A histidine sits midway along a helical stretch of the target, an AsnC family transcriptional regulator from Hymenobacter, where its ring offers both a surface for packing and a partner for hydrogen bonds. The binder modelled against this site was a 123-residue nanobody, numbered here sequentially and not by an antibody scheme. All structures and outcomes were computed, so every change in binding is a prediction and none is a measurement.

Target sequence: MARNYELDDTDRRILALLIDDAKMPYTEIARKVHVSGGTVHVRMARLEELGIVQGATLKIDYQKLGYGVRAFLGIYLQKSSVYESVVAALRQIPEVVSIDFTTGAYGIFARLICRDTNHLREVLHEQIQLIEGIERTETLISLEEAFNRPIQLQEVSEDVG

Starting nanobody: QVQLVESGGGLAKPGGSLRLSCVATGTLSSINVMGWYRQAPGKDRELVAEIRSSGTTYYADSVKGRFTISRDDAKNAVYLQMSDLKSEDTAVYYCNIRDLRFSGGIFTLDRYWGQGTRVTVSS

Structure prediction before any mutation:
Amino acid sequence: MARNYELDDTDRRILALLIDDAKMPYTEIARKVHVSGGTVHVRMARLEELGIVQGATLKIDYQKLGYGVRAFLGIYLQKSSVYESVVAALRQIPEVVSIDFTTGAYGIFARLICRDTNHLREVLHEQIQLIEGIERTETLISLEEAFNRPIQLQEVSEDVG
Amino acid sequence: QVQLVESGGGLAKPGGSLRLSCVATGTLSSINVMGWYRQAPGKDRELVAEIRSSGTTYYADSVKGRFTISRDDAKNAVYLQMSDLKSEDTAVYYCNIRDLRFSGGIFTLDRYWGQGTRVTVSS
């Protein structure tokens, strides 16, 4: 039986600060959370060792880099048994940036990032179409990403205000 | 609204030849892959041959050197020339076409199947 990781309030406050600003210096974190810098170092080392903190990446405006089309691809599988082979094929396509195995009408829901609609058409026509096990797909082009944010961690307790 | 009509099946002797044809009609937009599958009694449907719009072909090992696939994009047709037929080629042959359509703001990929044409090879 896998154990649940139990985070105390200090751990959650450290993480909440770093979720908002991954470059915040540990000395500033220590001040805001009311612990020593050494405590922040020890807590972060443990969170990394446990695999709770898996690293940090940049948030990038891909539209400014020429990737102006975000699309959502729903895939109907010929049968459920081809799921793994289809995912393996999709993983090889760089424009496919996420895949979920879903309930509902689709078996697979994928997100694509492409330069433009011609590029999206090429990916669909020259790569997705070639995958055995796909019966049908529907691709929606995102007109606007209204927001995209991490889940906000809940605090265990609050100081009396 | 897409129909695939196969023809050209029938009876053949070992070592004989048949030519299968498949014509697609209806609302088609951008066909990349056309192909032939077959299903023998008691077996799963298997890919026999396919041809891309580029002209690139694939053949199953069991038919290489004996079967030739070709296409006529003006007619939305795909053909399978079968030569040196063997008893193990006996099956129902199905035409398959993959089409990409853009309509109503949505890209749709569909795979279409014909109803099949029977090929029997016996002495």

That histidine, His125, was met at the start by the binder's CDR1 and CDR3. A target loop carrying Glu132 led from the helix into a strand, with which CDR3 paired through backbone hydrogen bonds. A script chose the mutations, applying each round to the best design so far, termed the reference.

## Round 1: positions 52 and 106

Combining p.Arg52Gln in CDR2 with p.Ile106Tyr in CDR3 gave a large predicted loss. Arg52 had rested against the target's Leu130, and Ile106 against Glu138 and Leu140 on the strand. The variant could not be placed reliably on the target, so its contacts offered no explanation, and the starting design remained the reference.

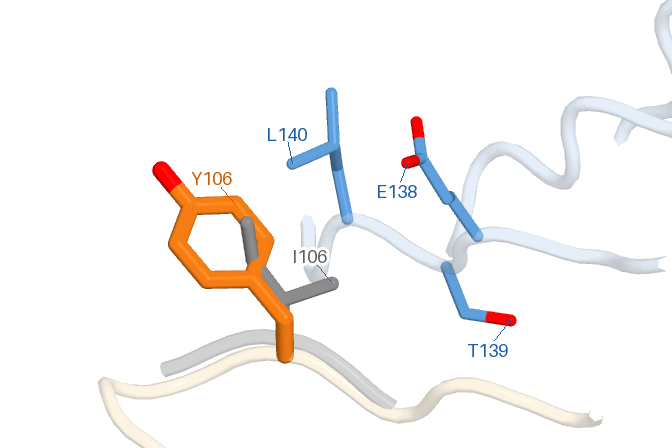
The p.Ile106Tyr mutation beside target Glu138, Thr139 and Leu140, with the old side chain gray, the new one orange and target residues blue. Each close-up shows one of several predicted models, with close polar atoms joined by dashes; the discussion ignores those that don't recur across predictions.

## Round 2: position 108

The CDR3 mutation p.Thr108Ile produced a predicted gain and became the reference. Threonine had only grazed the target's Arg136, Thr137 and Glu138, and isoleucine likewise only grazed Arg136 and Thr137. Nearby, however, binder Ile106 now packed against Thr139, and binder Arg111 against Glu135. Isoleucine favors an extended backbone and may have helped indirectly, by settling CDR3 along the target strand.

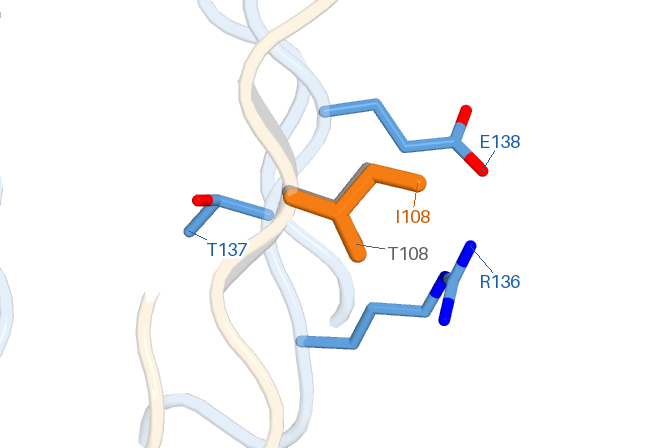
The p.Thr108Ile mutation near target Arg136, Thr137 and Glu138.

## Round 3: positions 52 and 108

A predicted loss followed when p.Arg52Thr was paired with the reversion p.Ile108Thr. The short Thr52 scarcely reached the target's Leu130, although binder Val33 now packed there. Thr108 again skimmed the strand, and binder Ile106 lost its contact with Thr139. This mirrored round 2, but the shortening at position 52 could also have contributed.

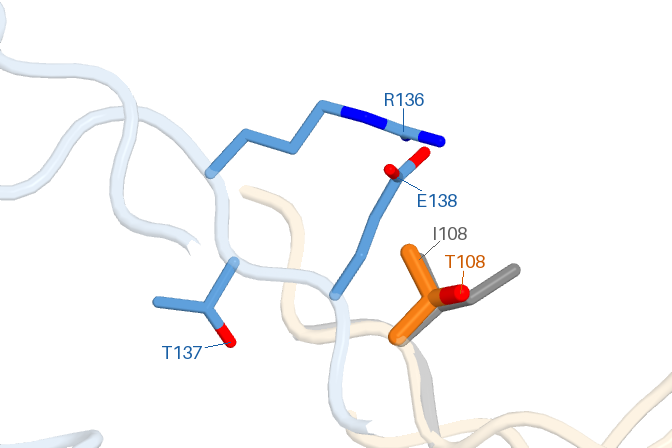
The p.Ile108Thr mutation near target Arg136, Thr137 and Glu138.

## Round 4: positions 31 and 33

In CDR1, p.Ile31Gly and p.Val33Gln together brought a large predicted loss. Ile31 had lain at the fringe of the target's His125 and Gln129, while the backbone of Val33 had hydrogen-bonded to Gln129. No dependable binding arrangement emerged. Replacing two branched, nonpolar residues may have loosened the loop, though no contacts were available to support this.

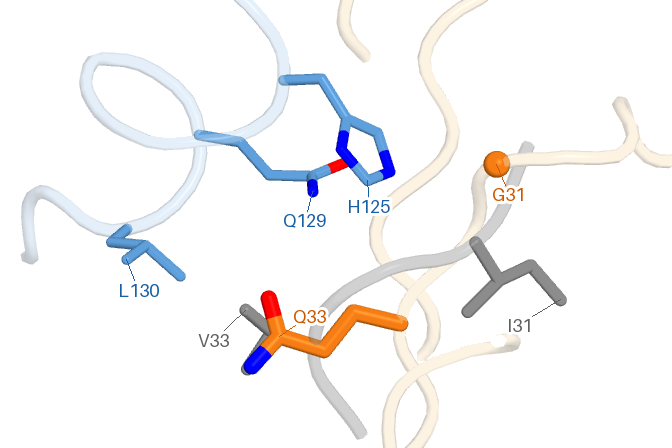
The p.Val33Gln and p.Ile31Gly mutations near target His125, Gln129 and Leu130.

## Round 5: positions 32 and 50

With p.Asn32Asp in CDR1 and p.Glu50Tyr in CDR2, the design made a predicted gain, and both were carried forward alongside Ile108. Asn32 had packed against the target's His125 and hydrogen-bonded to its backbone and to Gln129. Asp32 kept the packing and a bond to Gln129. Glu50 had stood close to the like-charged target Glu132, whereas Tyr50 removed that charge and lay against Leu130.

Binder Arg52 now bonded to the backbone of His125 and formed a salt bridge with Glu126. Binder Ser30 gave up its hydrogen bonds to Arg121 and His125, and Val33 exchanged its bond to Gln129 for packing. Relief of repulsion and a better-placed arginine were plausible causes, but neither mutation was tested alone.

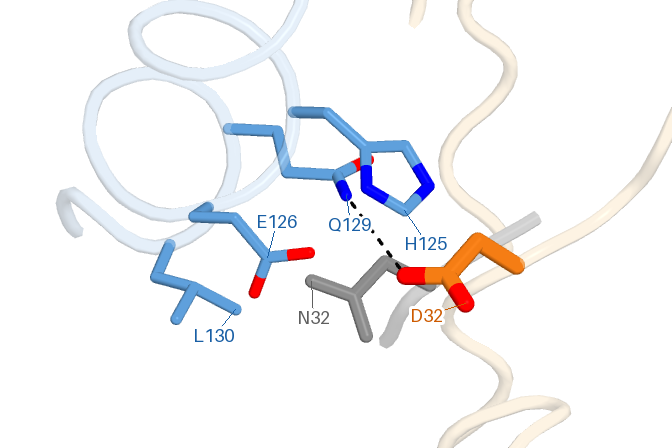
The p.Asn32Asp mutation among target His125, Glu126, Gln129 and Leu130.

## Round 6: positions 100 and 106

The CDR3 pair p.Leu100Ile and p.Ile106Phe incurred a large predicted loss. Leu100 had covered the target's Leu124 and His125, but isoleucine touched His125 and Gln129 instead. Phe106 retained Glu138 and Leu140 while losing Thr139. Both mutations preserved hydrophobicity, suggesting that shape mattered at one or both positions.

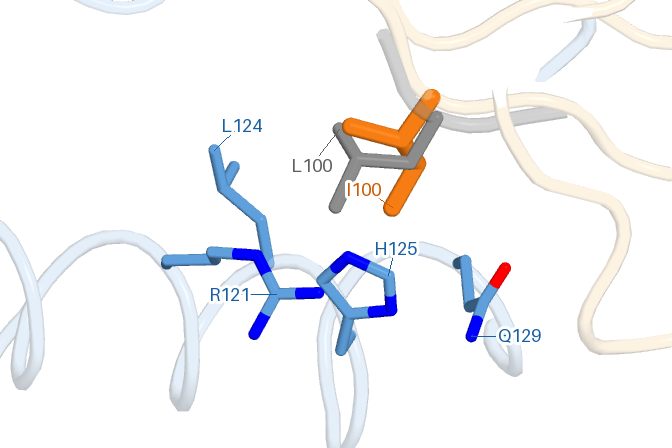
The p.Leu100Ile mutation near target Arg121, Leu124, His125 and Gln129.

## Round 7: positions 100 and 107

Introducing p.Leu100Met with p.Phe107Leu in CDR3 led to a large predicted loss. Methionine preserved the packing on the target's Leu124 and His125. Phe107 had spanned Leu120, Arg121 and Leu124, whereas leucine reached only Leu124, although its backbone still paired with Thr139. Binder Ile106 lost Thr139, and Ile108 gained Arg136. The missing ring seemed the likelier cause, but a cost from methionine could not be excluded.

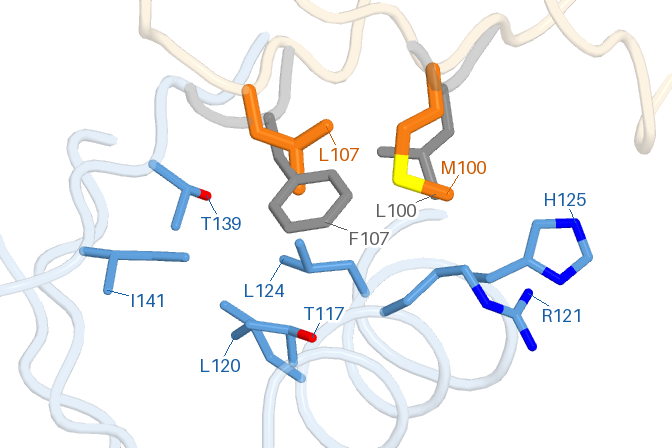
The p.Phe107Leu and p.Leu100Met mutations near target Leu120, Arg121, Leu124, His125 and Thr139.

## Round 8: position 32

On its own, p.Asp32Glu caused a large predicted loss. Glutamate still touched the target's His125 and Gln129 but lacked the aspartate's hydrogen bond to Gln129, and binder Arg52 lost its bond to the His125 backbone. Since the charge was unchanged, the extra methylene probably displaced the carboxylate within a tight polar network.

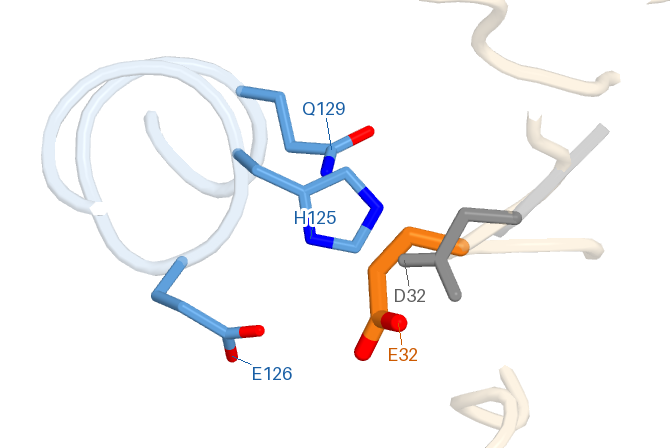
The p.Asp32Glu mutation beside target His125, Glu126 and Gln129.

## Round 9: position 109

For p.Leu109Tyr in CDR3, the result was a predicted loss. Leucine had fitted between the target's helix and strand, against Ile128, Gln129 and Thr137. Tyrosine kept the backbone pairing with Thr137, reached Ile134 and Arg136, and hydrogen-bonded to the Gln129 backbone, but no longer packed on Ile128. Binder Val33 also lost Gln129, while Asp32 gained a bond to His125. The added contacts apparently did not compensate for a poorer fit in this hydrophobic groove.

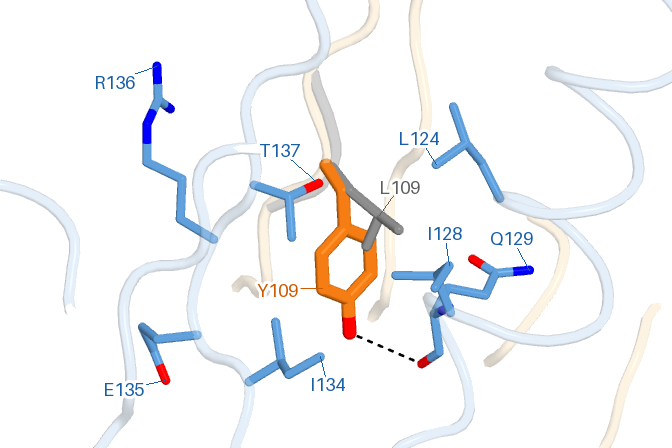
The p.Leu109Tyr mutation among target Ile128, Gln129, Ile134, Arg136 and Thr137.

## Round 10: position 52

A predicted loss accompanied p.Arg52Lys. Lysine maintained the salt bridge with the target's Glu126 but not the hydrogen bond to the His125 backbone. Arginine's broad guanidinium group can engage several acceptors at once, which suggested that positive charge supplied only part of its value.

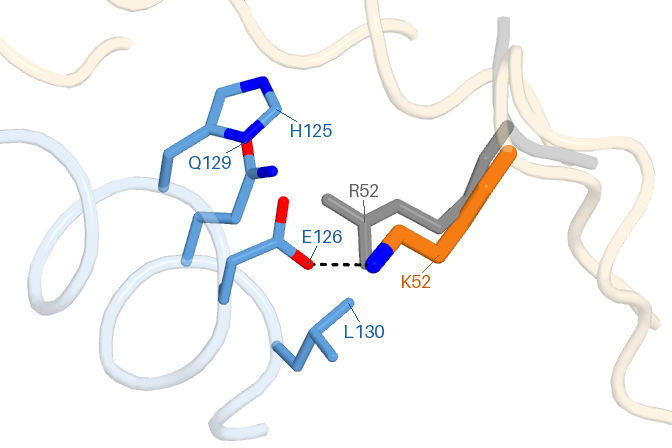
The p.Arg52Lys mutation near target His125, Glu126, Gln129 and Leu130.

## Round 11: position 32

Substituting a ring through p.Asp32Tyr resulted in a large predicted loss. Where aspartate had engaged the target's His125 and Gln129, tyrosine made no persistent contact. Binder Arg52 lost its bond to His125, and framework Trp113 its bond to Glu135, despite new packing by binder Ile31 and Arg98. Like glutamate, tyrosine appeared too large for a place that had accommodated asparagine and aspartate.

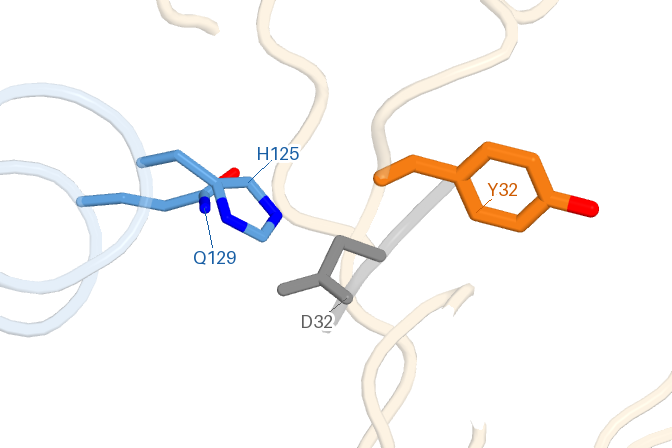
The p.Asp32Tyr mutation near target His125 and Gln129.

## Round 12: positions 98 and 110

Together, p.Arg98Leu and p.Asp110His in CDR3 gave a large predicted loss. Arg98 had bonded to the target's Gln129 backbone and formed a salt bridge with Glu132, whereas leucine merely packed on Gln129. His110 still lay against Arg136, but offered a hydrogen bond in place of the aspartate's salt bridge. Binder Arg111 also lost its links to Glu132 and the Ile131 backbone. Weaker charge pairing probably explained the outcome, though the cost could not be divided between the mutations.

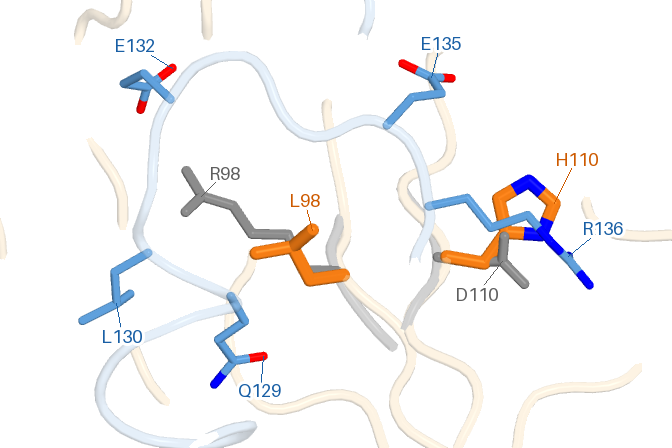
The p.Asp110His and p.Arg98Leu mutations near target Gln129, Glu132 and Arg136.

## Round 13: position 106

The mutation p.Ile106His registered a predicted loss. Isoleucine had lain across the target's Glu138, Thr139 and Leu140, while histidine touched only Leu140. A flat, polar ring presumably covered this face of the strand less well than a branched aliphatic chain.

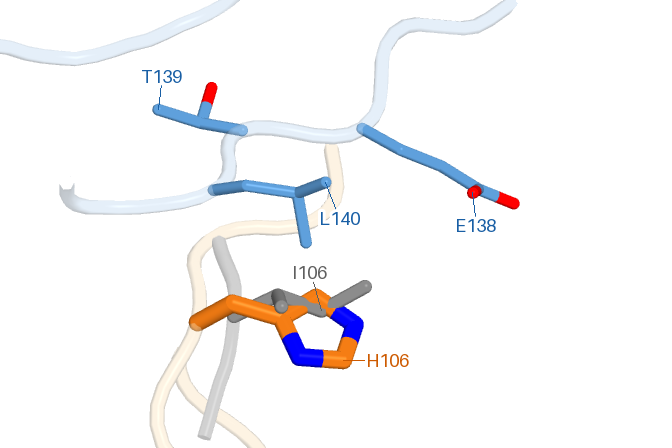
The p.Ile106His mutation beside target Glu138, Thr139 and Leu140.

## Round 14: positions 107 and 109

When p.Phe107Ile was combined with p.Leu109Trp, the predicted loss was large. The original residues had packed against the target helix while their backbones paired with Thr139 and Thr137. The variant yielded no trustworthy model of the complex. Rounds 7 and 9 suggested too little bulk at position 107 and too much at 109, but no contacts could confirm this.

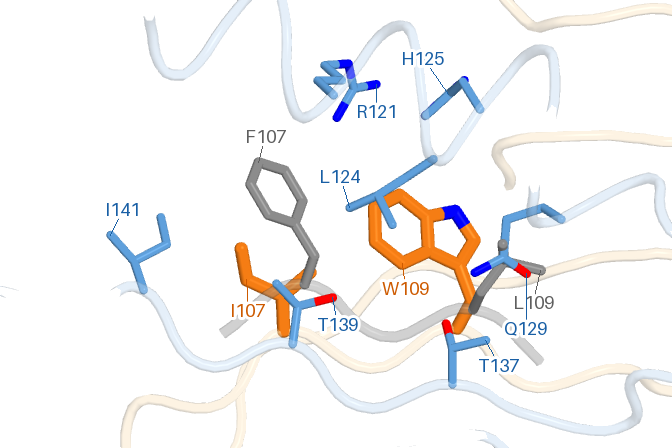
The p.Leu109Trp and p.Phe107Ile mutations near target Arg121, Leu124, Gln129, Thr137 and Thr139.

## Round 15: position 107

With p.Phe107Tyr, predicted binding was essentially unchanged, and the reference kept phenylalanine. Tyrosine reproduced the packing on the target's Leu120, Arg121 and Leu124 and the backbone pairing with Thr139. The shared ring seemed to do the work, with the hydroxyl tolerated but adding no evident benefit.

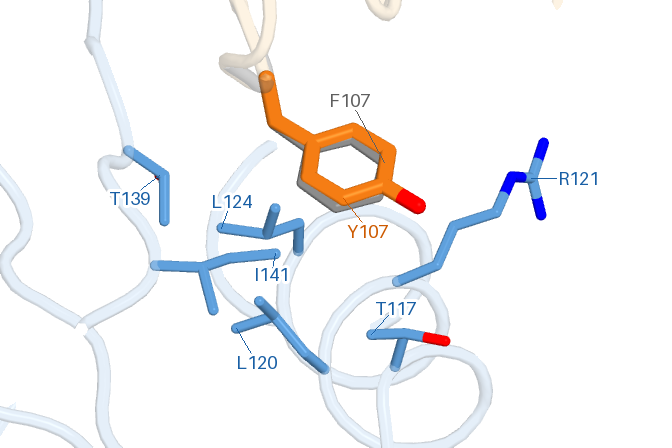
The p.Phe107Tyr mutation among target Leu120, Arg121, Leu124 and Thr139.

## Round 16: position 98

A large predicted loss came from p.Arg98Tyr. Tyrosine kept a hydrogen bond to the target's Gln129 backbone and packed on that residue, but could not form the salt bridge with Glu132. Binder Arg111 lost its bonds to the Ile131 and Ile134 backbones and its packing on Glu135, and new contacts from binder Ser30, Val33 and Arg52 did not compensate. As in round 12, removing Arg98 disturbed Arg111, suggesting that the arginines held the target loop jointly.

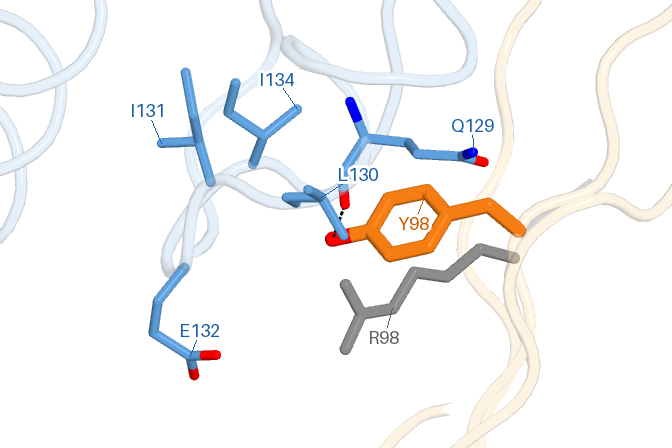
The p.Arg98Tyr mutation near target Gln129, Ile131, Glu132 and Ile134.

## Round 17: position 52

The p.Arg52His variant showed a large predicted loss. Histidine only brushed the target's His125, Glu126, Gln129 and Leu130, forming neither the arginine's backbone hydrogen bond nor its salt bridge. Shorter and mostly uncharged, it probably lacked the reach and charge that had limited the damage with lysine.

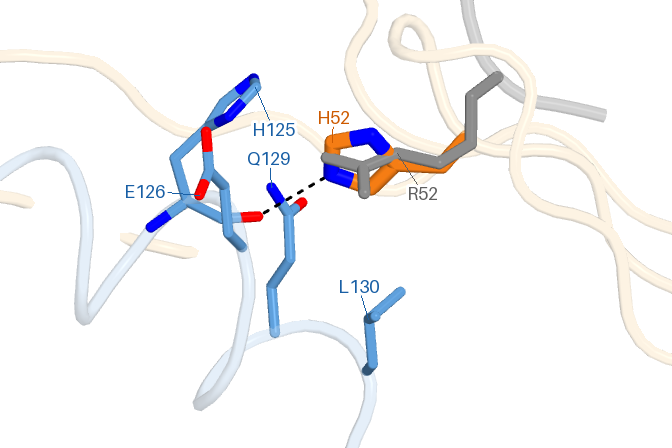
The p.Arg52His mutation near target His125, Glu126, Gln129 and Leu130.

## Round 18: position 106

Applied alone to the reference, p.Ile106Tyr gave a predicted loss. Tyrosine packed on the target's Glu138 and Leu140 but lost Thr139, while binder Leu109 gained contact with Leu124. Phenylalanine and histidine had also missed Thr139, so rings seemed poorly shaped for this position.

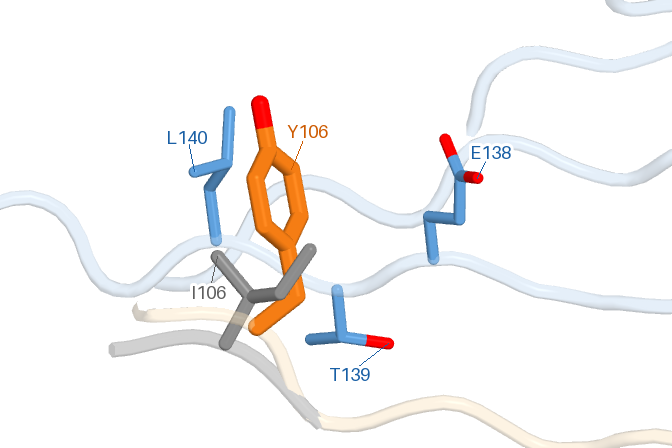
The p.Ile106Tyr mutation beside target Glu138, Thr139 and Leu140.

## The resulting design

The best design was the reference established in round 5, carrying p.Asn32Asp, p.Glu50Tyr and p.Thr108Ile. It represented a large predicted gain over the start, with an interface modelled at moderate confidence.

Final nanobody: QVQLVESGGGLAKPGGSLRLSCVATGTLSSIDVMGWYRQAPGKDRELVAYIRSSGTTYYADSVKGRFTISRDDAKNAVYLQMSDLKSEDTAVYYCNIRDLRFSGGIFILDRYWGQGTRVTVSS

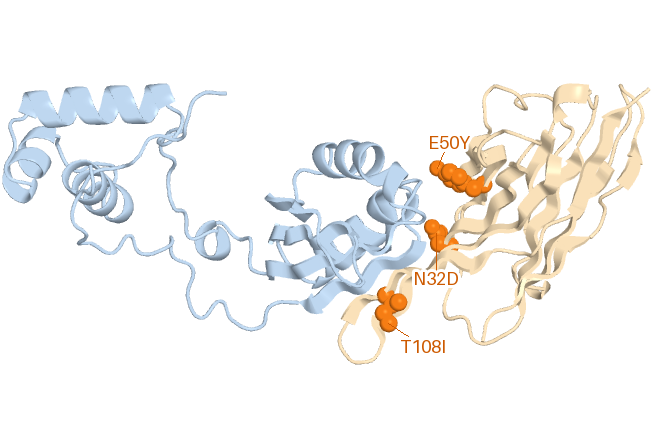
The whole final complex, with the target pale blue, the binder pale orange and side chains that differ from the start shown as orange spheres.

## What the target favored

Along the target's helix and strand, the predictions favored a CDR3 that paired its backbone with Thr137 and Thr139 and presented closely fitted hydrophobic side chains. These were phenylalanine or tyrosine at binder position 107, leucine at 109, and isoleucine at 106 and the lightly contacting 108. Leu100 covered the target's Leu124 and His125, although its replacements were tested only in combination.

The polar part of the site favored arginine at binder position 52, reaching His125 and Glu126, and at 98, holding Glu132 together with Arg111. The short Asp32 fitted against His125 and Gln129, and was favored jointly with an uncharged Tyr50 against Leu130. Binder Asp110 supplied a counter-charge to the target's Arg136, though its contribution was never isolated.

The predictions argued against longer side chains at binder position 32, rings at 106 or 109, and replacement of Arg52 or Arg98. Less directly, they disfavored losing the ring at 107 or placing an acid near the target's Glu132. Preserving charge or hydrophobicity was seldom enough when length or shape changed.